Designing a minibinder against RelE

The target is RelE, the toxin of a bacterial toxin-antitoxin pair. The site spans several strands and nearby helices and loops, mixing arginines and lysines with hydrophobic side chains. Nothing here has been assayed: structures and effects on binding are all model predictions.

Target sequence: MLPYQIDPSTGTSYNCLMRIIAKRVLREFWEHHPDAEQPLQTWYKTTELAQWGTPADVKSDYRHASILPNNRVCFNIAGNKYWLIVKIEYTFRIVYIRFVGTHAEYDAIDAATI

Starting binder, 68 residues in four helices: QTVMEAFRRFIQDPTNEDAGYDLFSAIANMSKRDKEAFLERVKRTAEKEDNEDIDVVVEFIEDKIAAQ

This is the structural model for those sequences.
């Protein structure tokens, strides 16, 4: 049984945390771009512990994130070397990995619909 | 049957947001008893397959049961 837990040091309920789908996409990317691994794992761990109910909550944790149409958010990874696009389902607190790539790869996609 | 169809669609392509929405909304709408039965089946699938996205589904069901 995985009950609701309140971290006694922070008072945070774990059942309100974001769930990320699919980590495999990030792993496959950093296998070909090793310098992305630590920044993406840091982003992943931060996001797992986040309680993003609105785009403003995302901006409070990542002030340089770009809020895009259709519940998408673009994060800068490893400085400005890589871009990560997610779609956030705020009702269920699910973060879908839609795209991770270089700037050149970003130019070839439609960030609002990917 | 519908939740099992949604689960299979999700596992075939977890990045398909429509499949994910269908699955997670179906789970949220189930009775506690039906959630518990579905959880047991998903856990058996998780034992057979090395697929971390199944673990996300397990955790989601467990959280919804605990909230009831």
């Amino acid at each position: 049984m995985l009950p609701y837990q309140i971290d006694p040091s922070t008072g945070t309920s774990y059942n309100c945390l974001m769930r990320i789908i699919a980590k495999r996409v990030l792993r496959e990317f950093w296998e070909h771009h090793p310098d992305a691994e630590q920044p993406l794992q840091t982003w992943y761990k931060t996001t797992e512990l986040a309680q993003w109910g609105t785009p403003a909550d995302v901006k409070s944790d990542y002030r340089h994130a770009s809020i895009l149409p259709n519940n998408r958010v673009c994060f800068n990874i490893a400085g400005n070397k890589y871009w990560l696009i997610v779609k956030i389902e705020y009702t269920f607190r699910i973060v879908y990995i839609r795209f991770v790539g270089t700037h050149a790869e970003y130019d070839a996609i439609d960030a609002a619909t990917i | 049957q519908t939740v099992m169809e949604a689960f299979r669609r999700f596992i075939q392509d977890p990045t398909n947001e429509d499949a994910g929405y269908d699955l997670f909304s179906a789970i949220a709408n189930m009775s506690k008893r039906d959630k518990e039965a579905f959880l047991e089946r998903v856990k058996r699938t998780a034992e057979k397959e090395d697929n971390e996205d199944i673990d996300v589904v397990v955790e989601f069901i467990e959280d919804k049961i605990a909230a009831q």

Each step edits the parent, meaning the best design so far, and is judged against it. Edited residues are the binder's; their contact partners are always RelE's.

Step 1. Glu59→Gln/Asp63→Gln removes two charges from helix 4. Both acids form salt bridges with target Arg19, and Asp63 also packs on Asn15. The change is predicted to be about neutral. Gln59 hydrogen-bonds to Arg19, and Gln63 to the backbone of target Tyr14 and Asn15, which may compensate for the lost bridges. The parent stays.

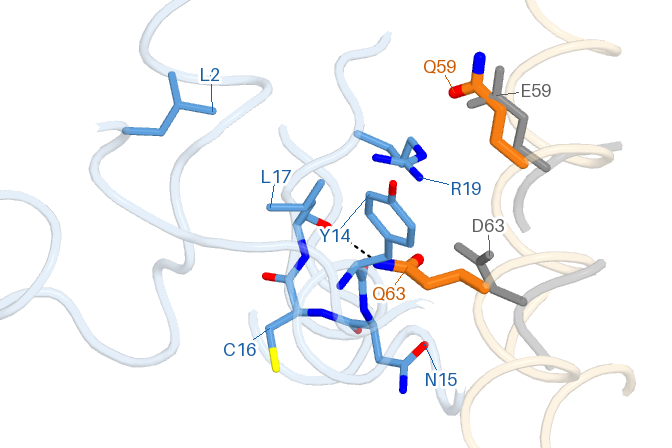
Glu59→Gln/Asp63→Gln near target Tyr14, Asn15 and Arg19, with old side chains gray, new ones orange and target residues blue. Each close-up shows one of several predicted models, with close polar atoms joined by dashes; the text goes by what most predictions agree on, which may be fewer bonds.

Step 2. Pro14→Ala/Glu62→Leu alters a loop proline that grazes target Ile21 and Tyr96, and a helix 4 glutamate with no stable partner. With these edits, the binder is predicted to underperform the parent. Neither new residue makes a firm contact, so the interface offers little explanation; the loop may miss proline's rigidity.

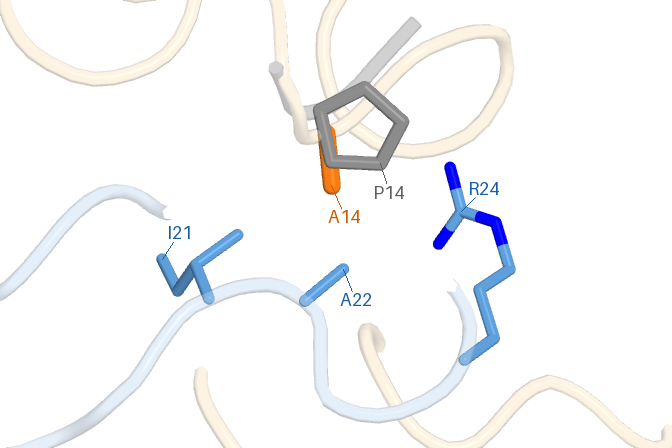
Pro14→Ala near target Ile21, Ala22 and Arg24.

Step 3. Glu17→Asp/Glu59→Ser shortens two side chains. Glu17, in helix 2, pairs with target Arg72 and Lys87 and packs on Tyr96; Glu59 pairs with Arg19. The variant is modelled as a better binder and becomes the parent. Asp17 keeps Lys87 and Tyr96 but trades Arg72 for Arg98, while Ser59 hydrogen-bonds to Arg19, including a backbone-mediated bond. Shorter polar groups may fit these basic partners better, though neither edit can be credited alone.

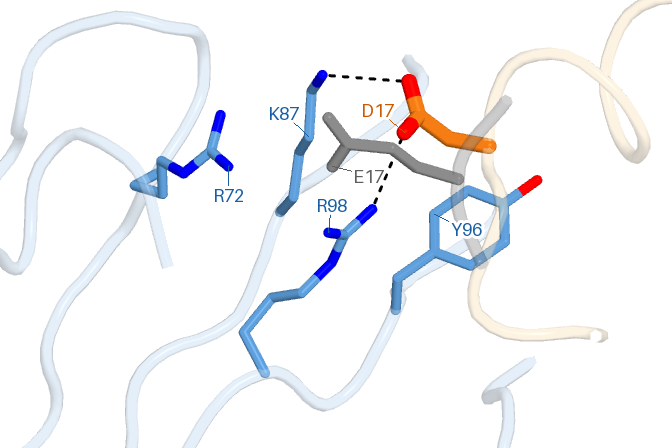
Glu17→Asp among target Arg72, Lys87, Tyr96 and Arg98.

Step 4. Asp17→Asn/Tyr21→Leu changes the acid bridging target Lys87 and Arg98, and a helix 2 ring lying on Glu89 and Phe92. Against the parent, the pair loses on predicted binding. Asn17 hydrogen-bonds to Arg98 but forms no salt bridge, and Leu21 reaches only Phe92. Lost charge, lost packing or both could be responsible.

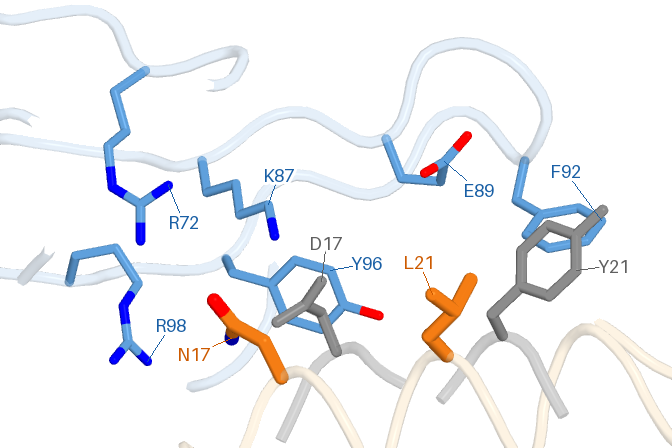
Asp17→Asn/Tyr21→Leu beside target Lys87, Glu89, Phe92 and Arg98.

Step 5. Gly20→Pro/Ala67→Glu replaces a helix 2 glycine that brushes target Tyr96, and a helix 4 alanine that skims Thr12, Ser13 and Tyr14. The prediction is a worse binder. Pro20 packs on Tyr96 and Glu67 on Tyr14, but binder Asp17 shifts toward Arg72, losing its Arg98 bridge and its packing on Lys87 and Tyr96. Proline may crowd that neighbor or distort the helix.

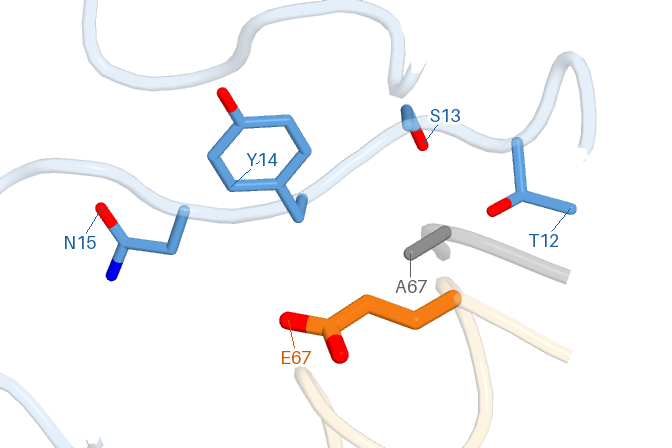
Ala67→Glu near target Thr12, Ser13, Tyr14 and Asn15.

Step 6. Tyr21→Phe/Ala67→Asn removes the hydroxyl from the ring on target Glu89 and Phe92 and enlarges the alanine near Tyr14. With both in place, the binder is expected to fall behind the parent. Phe21 keeps both partners and Asn67 only grazes Asn15, but binder Asp63 loses its hydrogen bond to Asn15 and its bridge to Arg19. A disturbed end of helix 4 is one possible cause.

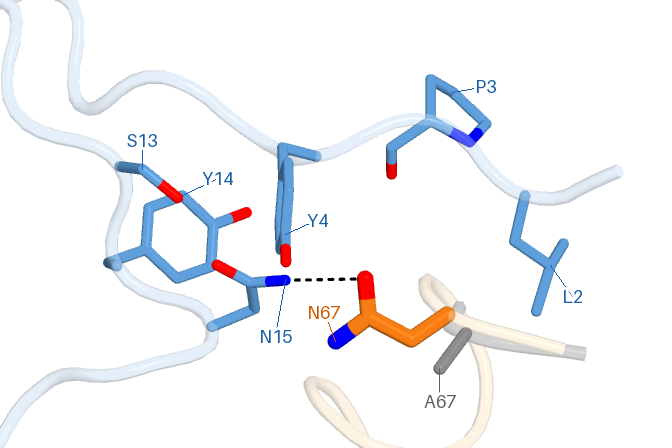
Ala67→Asn near target Tyr4, Ser13, Tyr14 and Asn15.

Step 7. Gly20→Thr adds a branched side chain where glycine lightly touches target Tyr96. This variant is predicted to bind far worse than the parent. Thr20 packs on Tyr96, while binder Asp17 loses that contact, as it does with Pro20. A side chain here apparently takes up room that helix 2 needs to seat properly.

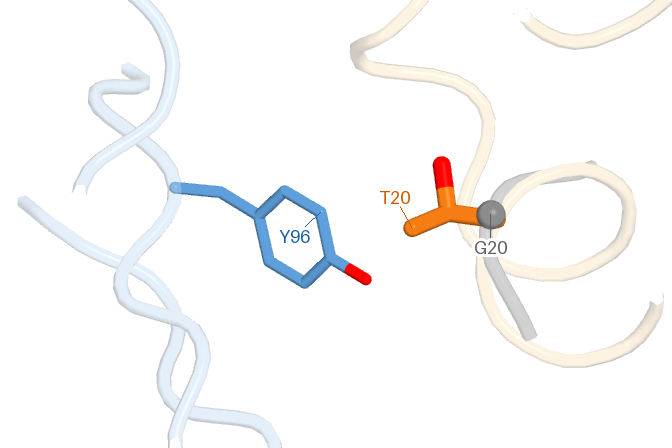
Gly20→Thr beside target Tyr96.

Step 8. Phe10→Asn/Ala67→Pro changes a helix 1 ring that packs on target Ile21, along with the alanine near Tyr14. Against the parent, the pair loses in the prediction. Neither replacement holds a contact. Small, polar asparagine is probably a poor cover for isoleucine, although proline may also fray helix 4.

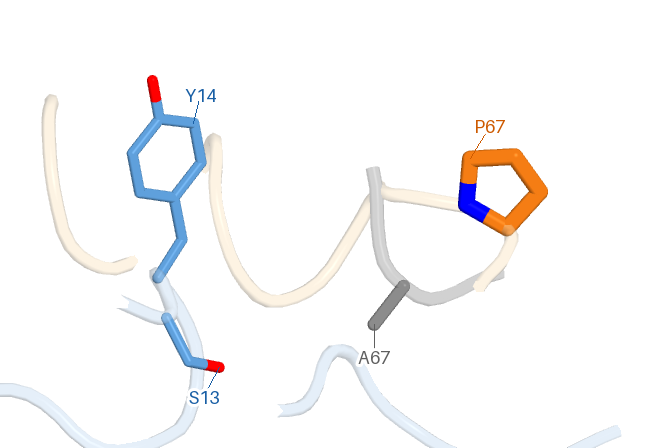
Ala67→Pro near target Ser13 and Tyr14.

Step 9. Phe24→Val shrinks a helix 2 residue resting on target Phe92 and Ile94. The result is a much worse predicted binder. Val24 touches the same partners, but binder Asp17 loses its Arg98 bridge. Valine likely underfills this hydrophobic patch and lets the helix shift: keeping the partners does not guarantee keeping the fit.

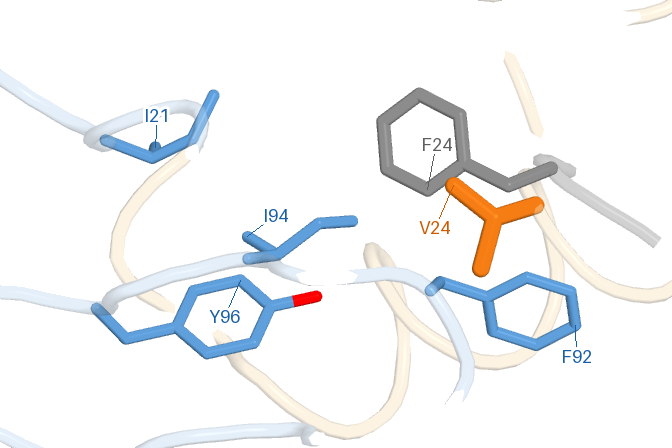
Phe24→Val against target Ile21, Phe92, Ile94 and Tyr96.

Step 10. Thr15→Glu/Asp63→Glu alters a loop residue with a backbone hydrogen bond to target Arg98, and the acid engaging Asn15 and Arg19. With these edits, the binder is predicted to outperform the parent, and it takes over that role. Glu15 keeps the backbone bond. Glu63 gives up a hydrogen bond to Asn15 but packs on both Asn15 and Arg19, retaining the salt bridge. Longer reach at 63, or added negative charge at 15 near a basic surface, could explain the gain.

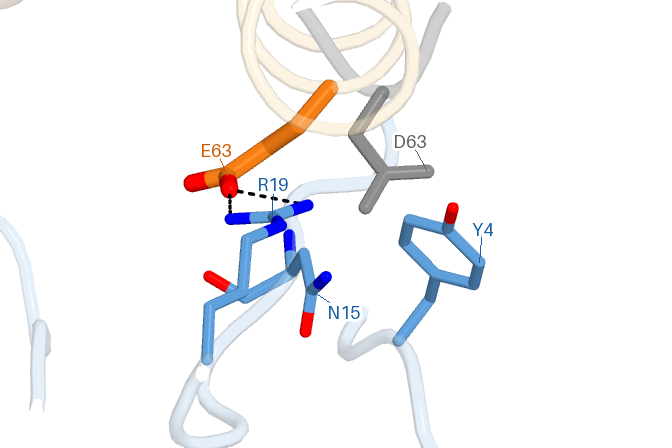
Asp63→Glu near target Tyr4, Asn15 and Arg19.

Step 11. Arg33→Ala trims a helix 3 residue with no lasting target contact. The variant is modelled as about as good a binder as the parent, which stays. Ala33 is also out of contact, consistent with a position outside the interface.

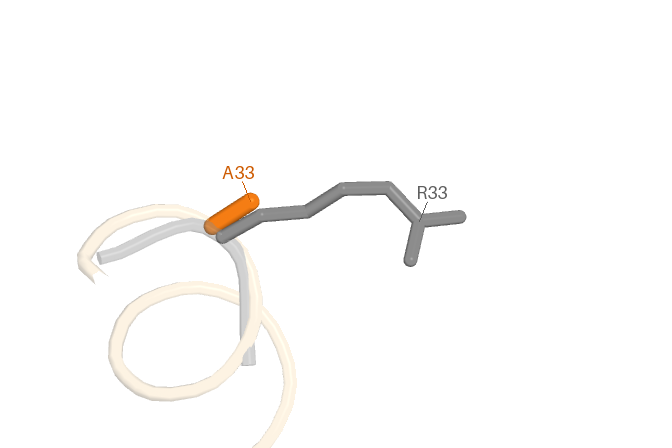
Arg33→Ala, with no target residue close enough to draw.

Step 12. Phe10→Tyr/Ser59→Thr adds a hydroxyl to the ring on target Ile21 and a methyl to the serine bonded to Arg19. Against the parent, the pair loses heavily on predicted binding. The model cannot place this variant reliably, so there are no new contacts to interpret. Either addition might crowd a close fit.

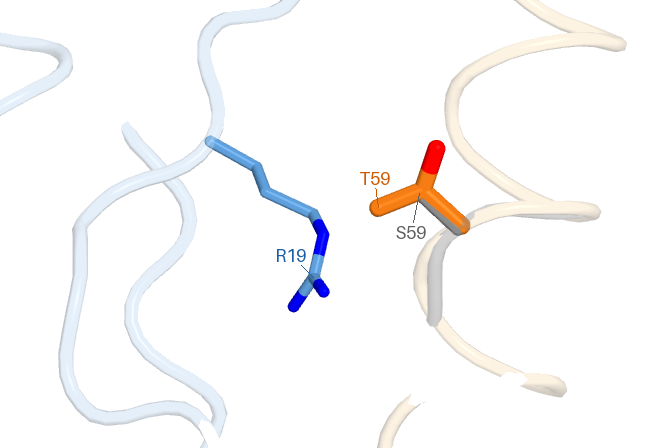
Ser59→Thr near target Arg19, with the variant laid onto the parent's pose.

Step 13. Glu52→Trp/Ser59→Gln replaces a helix 4 acid paired with target Arg27, and the serine bonded to Arg19. The prediction is a far worse binder. Trp52 lies against Lys23, Arg24 and Arg27 without the salt bridge, and Gln59 scarcely reaches Arg19. Glutamine is tolerated at 59 in step 1, in a different parent, so the damage may reflect the bulky ring, the loss of serine's bonds, or both.

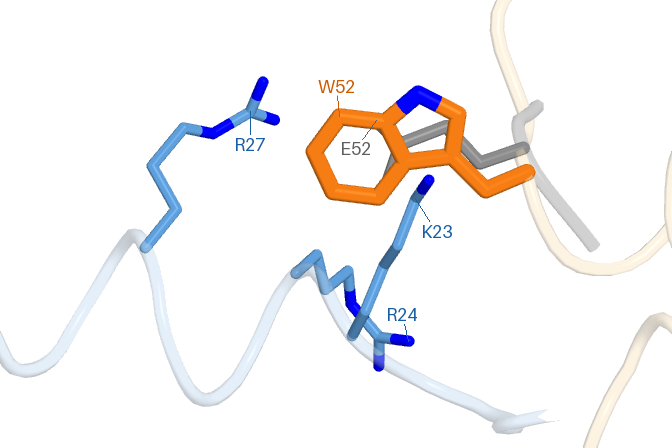
Glu52→Trp against target Lys23, Arg24 and Arg27.

Step 14. Ala28→Leu/Phe60→Leu changes two residues facing target Phe92: the helix 2 alanine grazes it and the helix 4 ring packs on it. With both leucines, the binder is expected to trail the parent. Leu60 still meets Phe92, but Leu28 finds no steady partner and binder Ser25 loses its Phe92 contact. Packing here may be disturbed, though the contacts do not single out either edit.

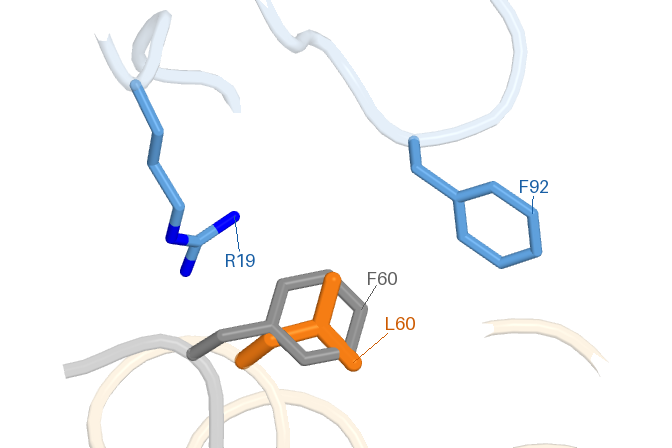
Phe60→Leu near target Arg19 and Phe92.

Step 15. Pro14→Met swaps the loop proline that skims target Ile21, Arg24 and Tyr96 for a long, flexible residue. This variant is predicted to bind worse than the parent. Met14 packs on Ile21, and binder Asn51 and Asp53 gain contacts too, so the contacts do not explain the decline. As in step 2, proline may matter for loop shape.

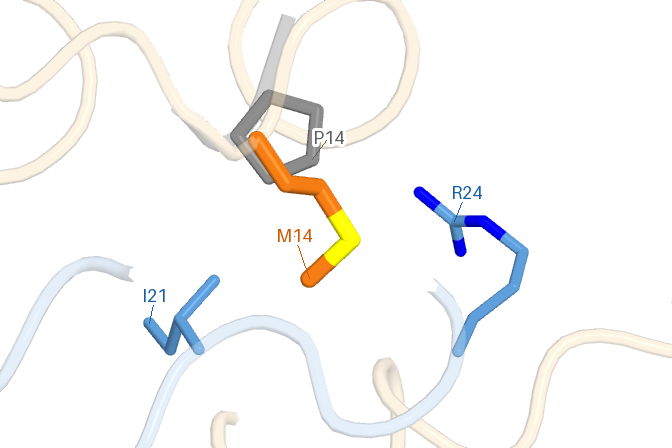
Pro14→Met near target Ile21 and Arg24.

Step 16. Phe60→Val shrinks the helix 4 residue packed on target Phe92. Against the parent, it wins on predicted binding and is carried forward. Val60 packs on Arg19 instead. Binder Ser25 leaves Phe92, but Lys64 now packs there, Ser59 packs on Arg19, and Glu63 adds a bridge to Arg93. Removing the ring seems to let helix 4 settle more favorably.

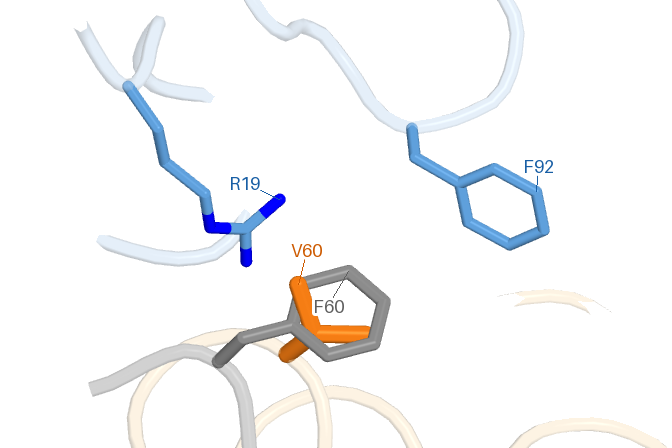
Phe60→Val near target Arg19 and Phe92.

Step 17. Ala28→Phe/Ser59→Pro replaces the alanine at the edge of target Phe92 and the serine that bonds to and packs on Arg19. The outcome is a much worse predicted binder, with no dependable binding pose. Proline removes the hydroxyl and may kink helix 4, while a ring at 28 may not fit; the two cannot be separated.

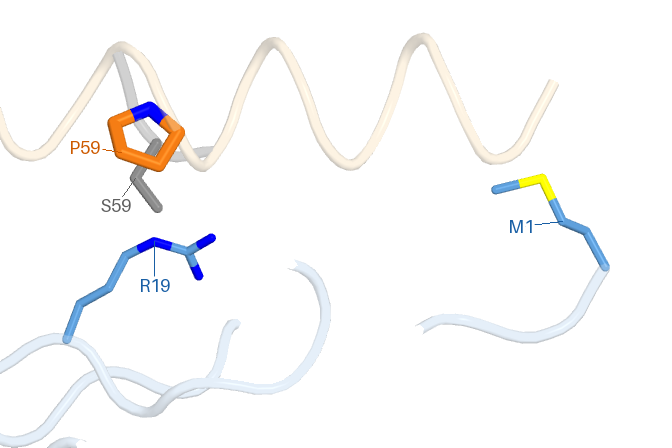
Ser59→Pro near target Met1 and Arg19.

Step 18. Phe24→Leu/Val60→Phe changes the ring on target Phe92 and Ile94 and the valine on Arg19. With these edits, the binder is predicted to fall far below the parent. Leu24 keeps both partners, but Phe60 returns to Phe92, and the three contacts that binder Ser59, Glu63 and Lys64 gained in step 16 disappear. Reversing that step probably contributes, and leucine may underfill position 24, as valine seems to.

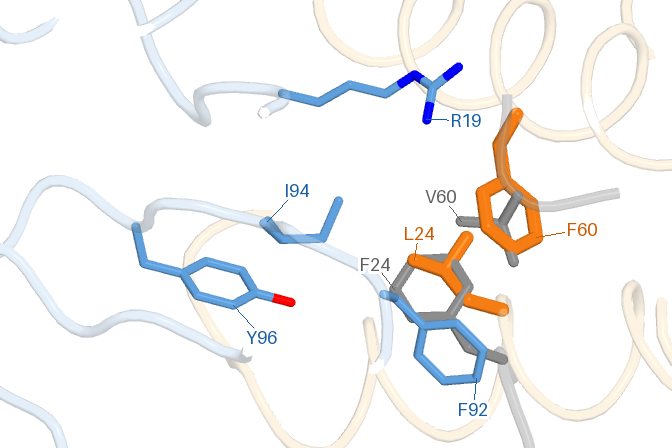
Phe24→Leu/Val60→Phe among target Arg19, Phe92, Ile94 and Tyr96.

The best design is that of step 16, carrying Thr15→Glu/Glu17→Asp/Glu59→Ser/Phe60→Val/Asp63→Glu. It is predicted to bind far better than the start, with a confidently modelled interface.

Final sequence: QTVMEAFRRFIQDPENDDAGYDLFSAIANMSKRDKEAFLERVKRTAEKEDNEDIDVVVSVIEEKIAAQ

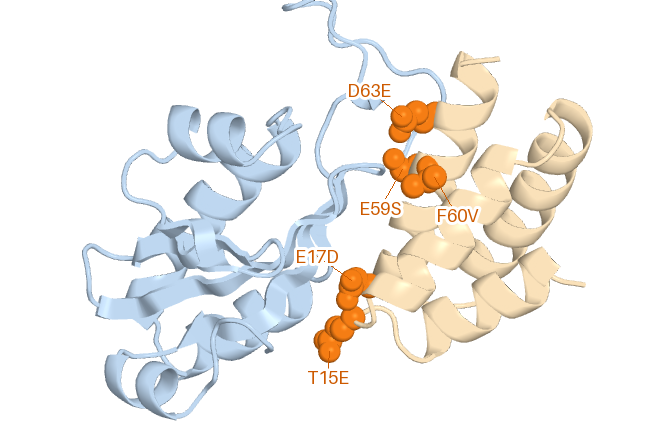
The final complex, with the target pale blue, the binder pale orange and side chains that differ from the start as orange spheres.

What does RelE want from a binder? The predictions favor hydrophobic packing flanked by acids. Binder Phe24 covers target Phe92 and Ile94, Tyr21 lies on Glu89, Thr91 and Phe92, and Phe10 and Val56 meet Ile21. Binder Asp17 pairs with target Lys87 and Arg98, Asp53 with Arg24, and Glu63 with Arg19 and Arg93, while Glu15 keeps a backbone bond to Arg98. Facing target Arg19, the favored side chains are small: a hydrogen-bonding serine at 59 and valine at 60.

Single edits argue for keeping binder Pro14, Gly20 and the large ring at 24, and for avoiding phenylalanine at 60. Paired edits caution, less firmly, against neutralizing 17, altering Phe10, Tyr21 or Ala67, adding bulk at 28 or 52, and putting proline into the helices.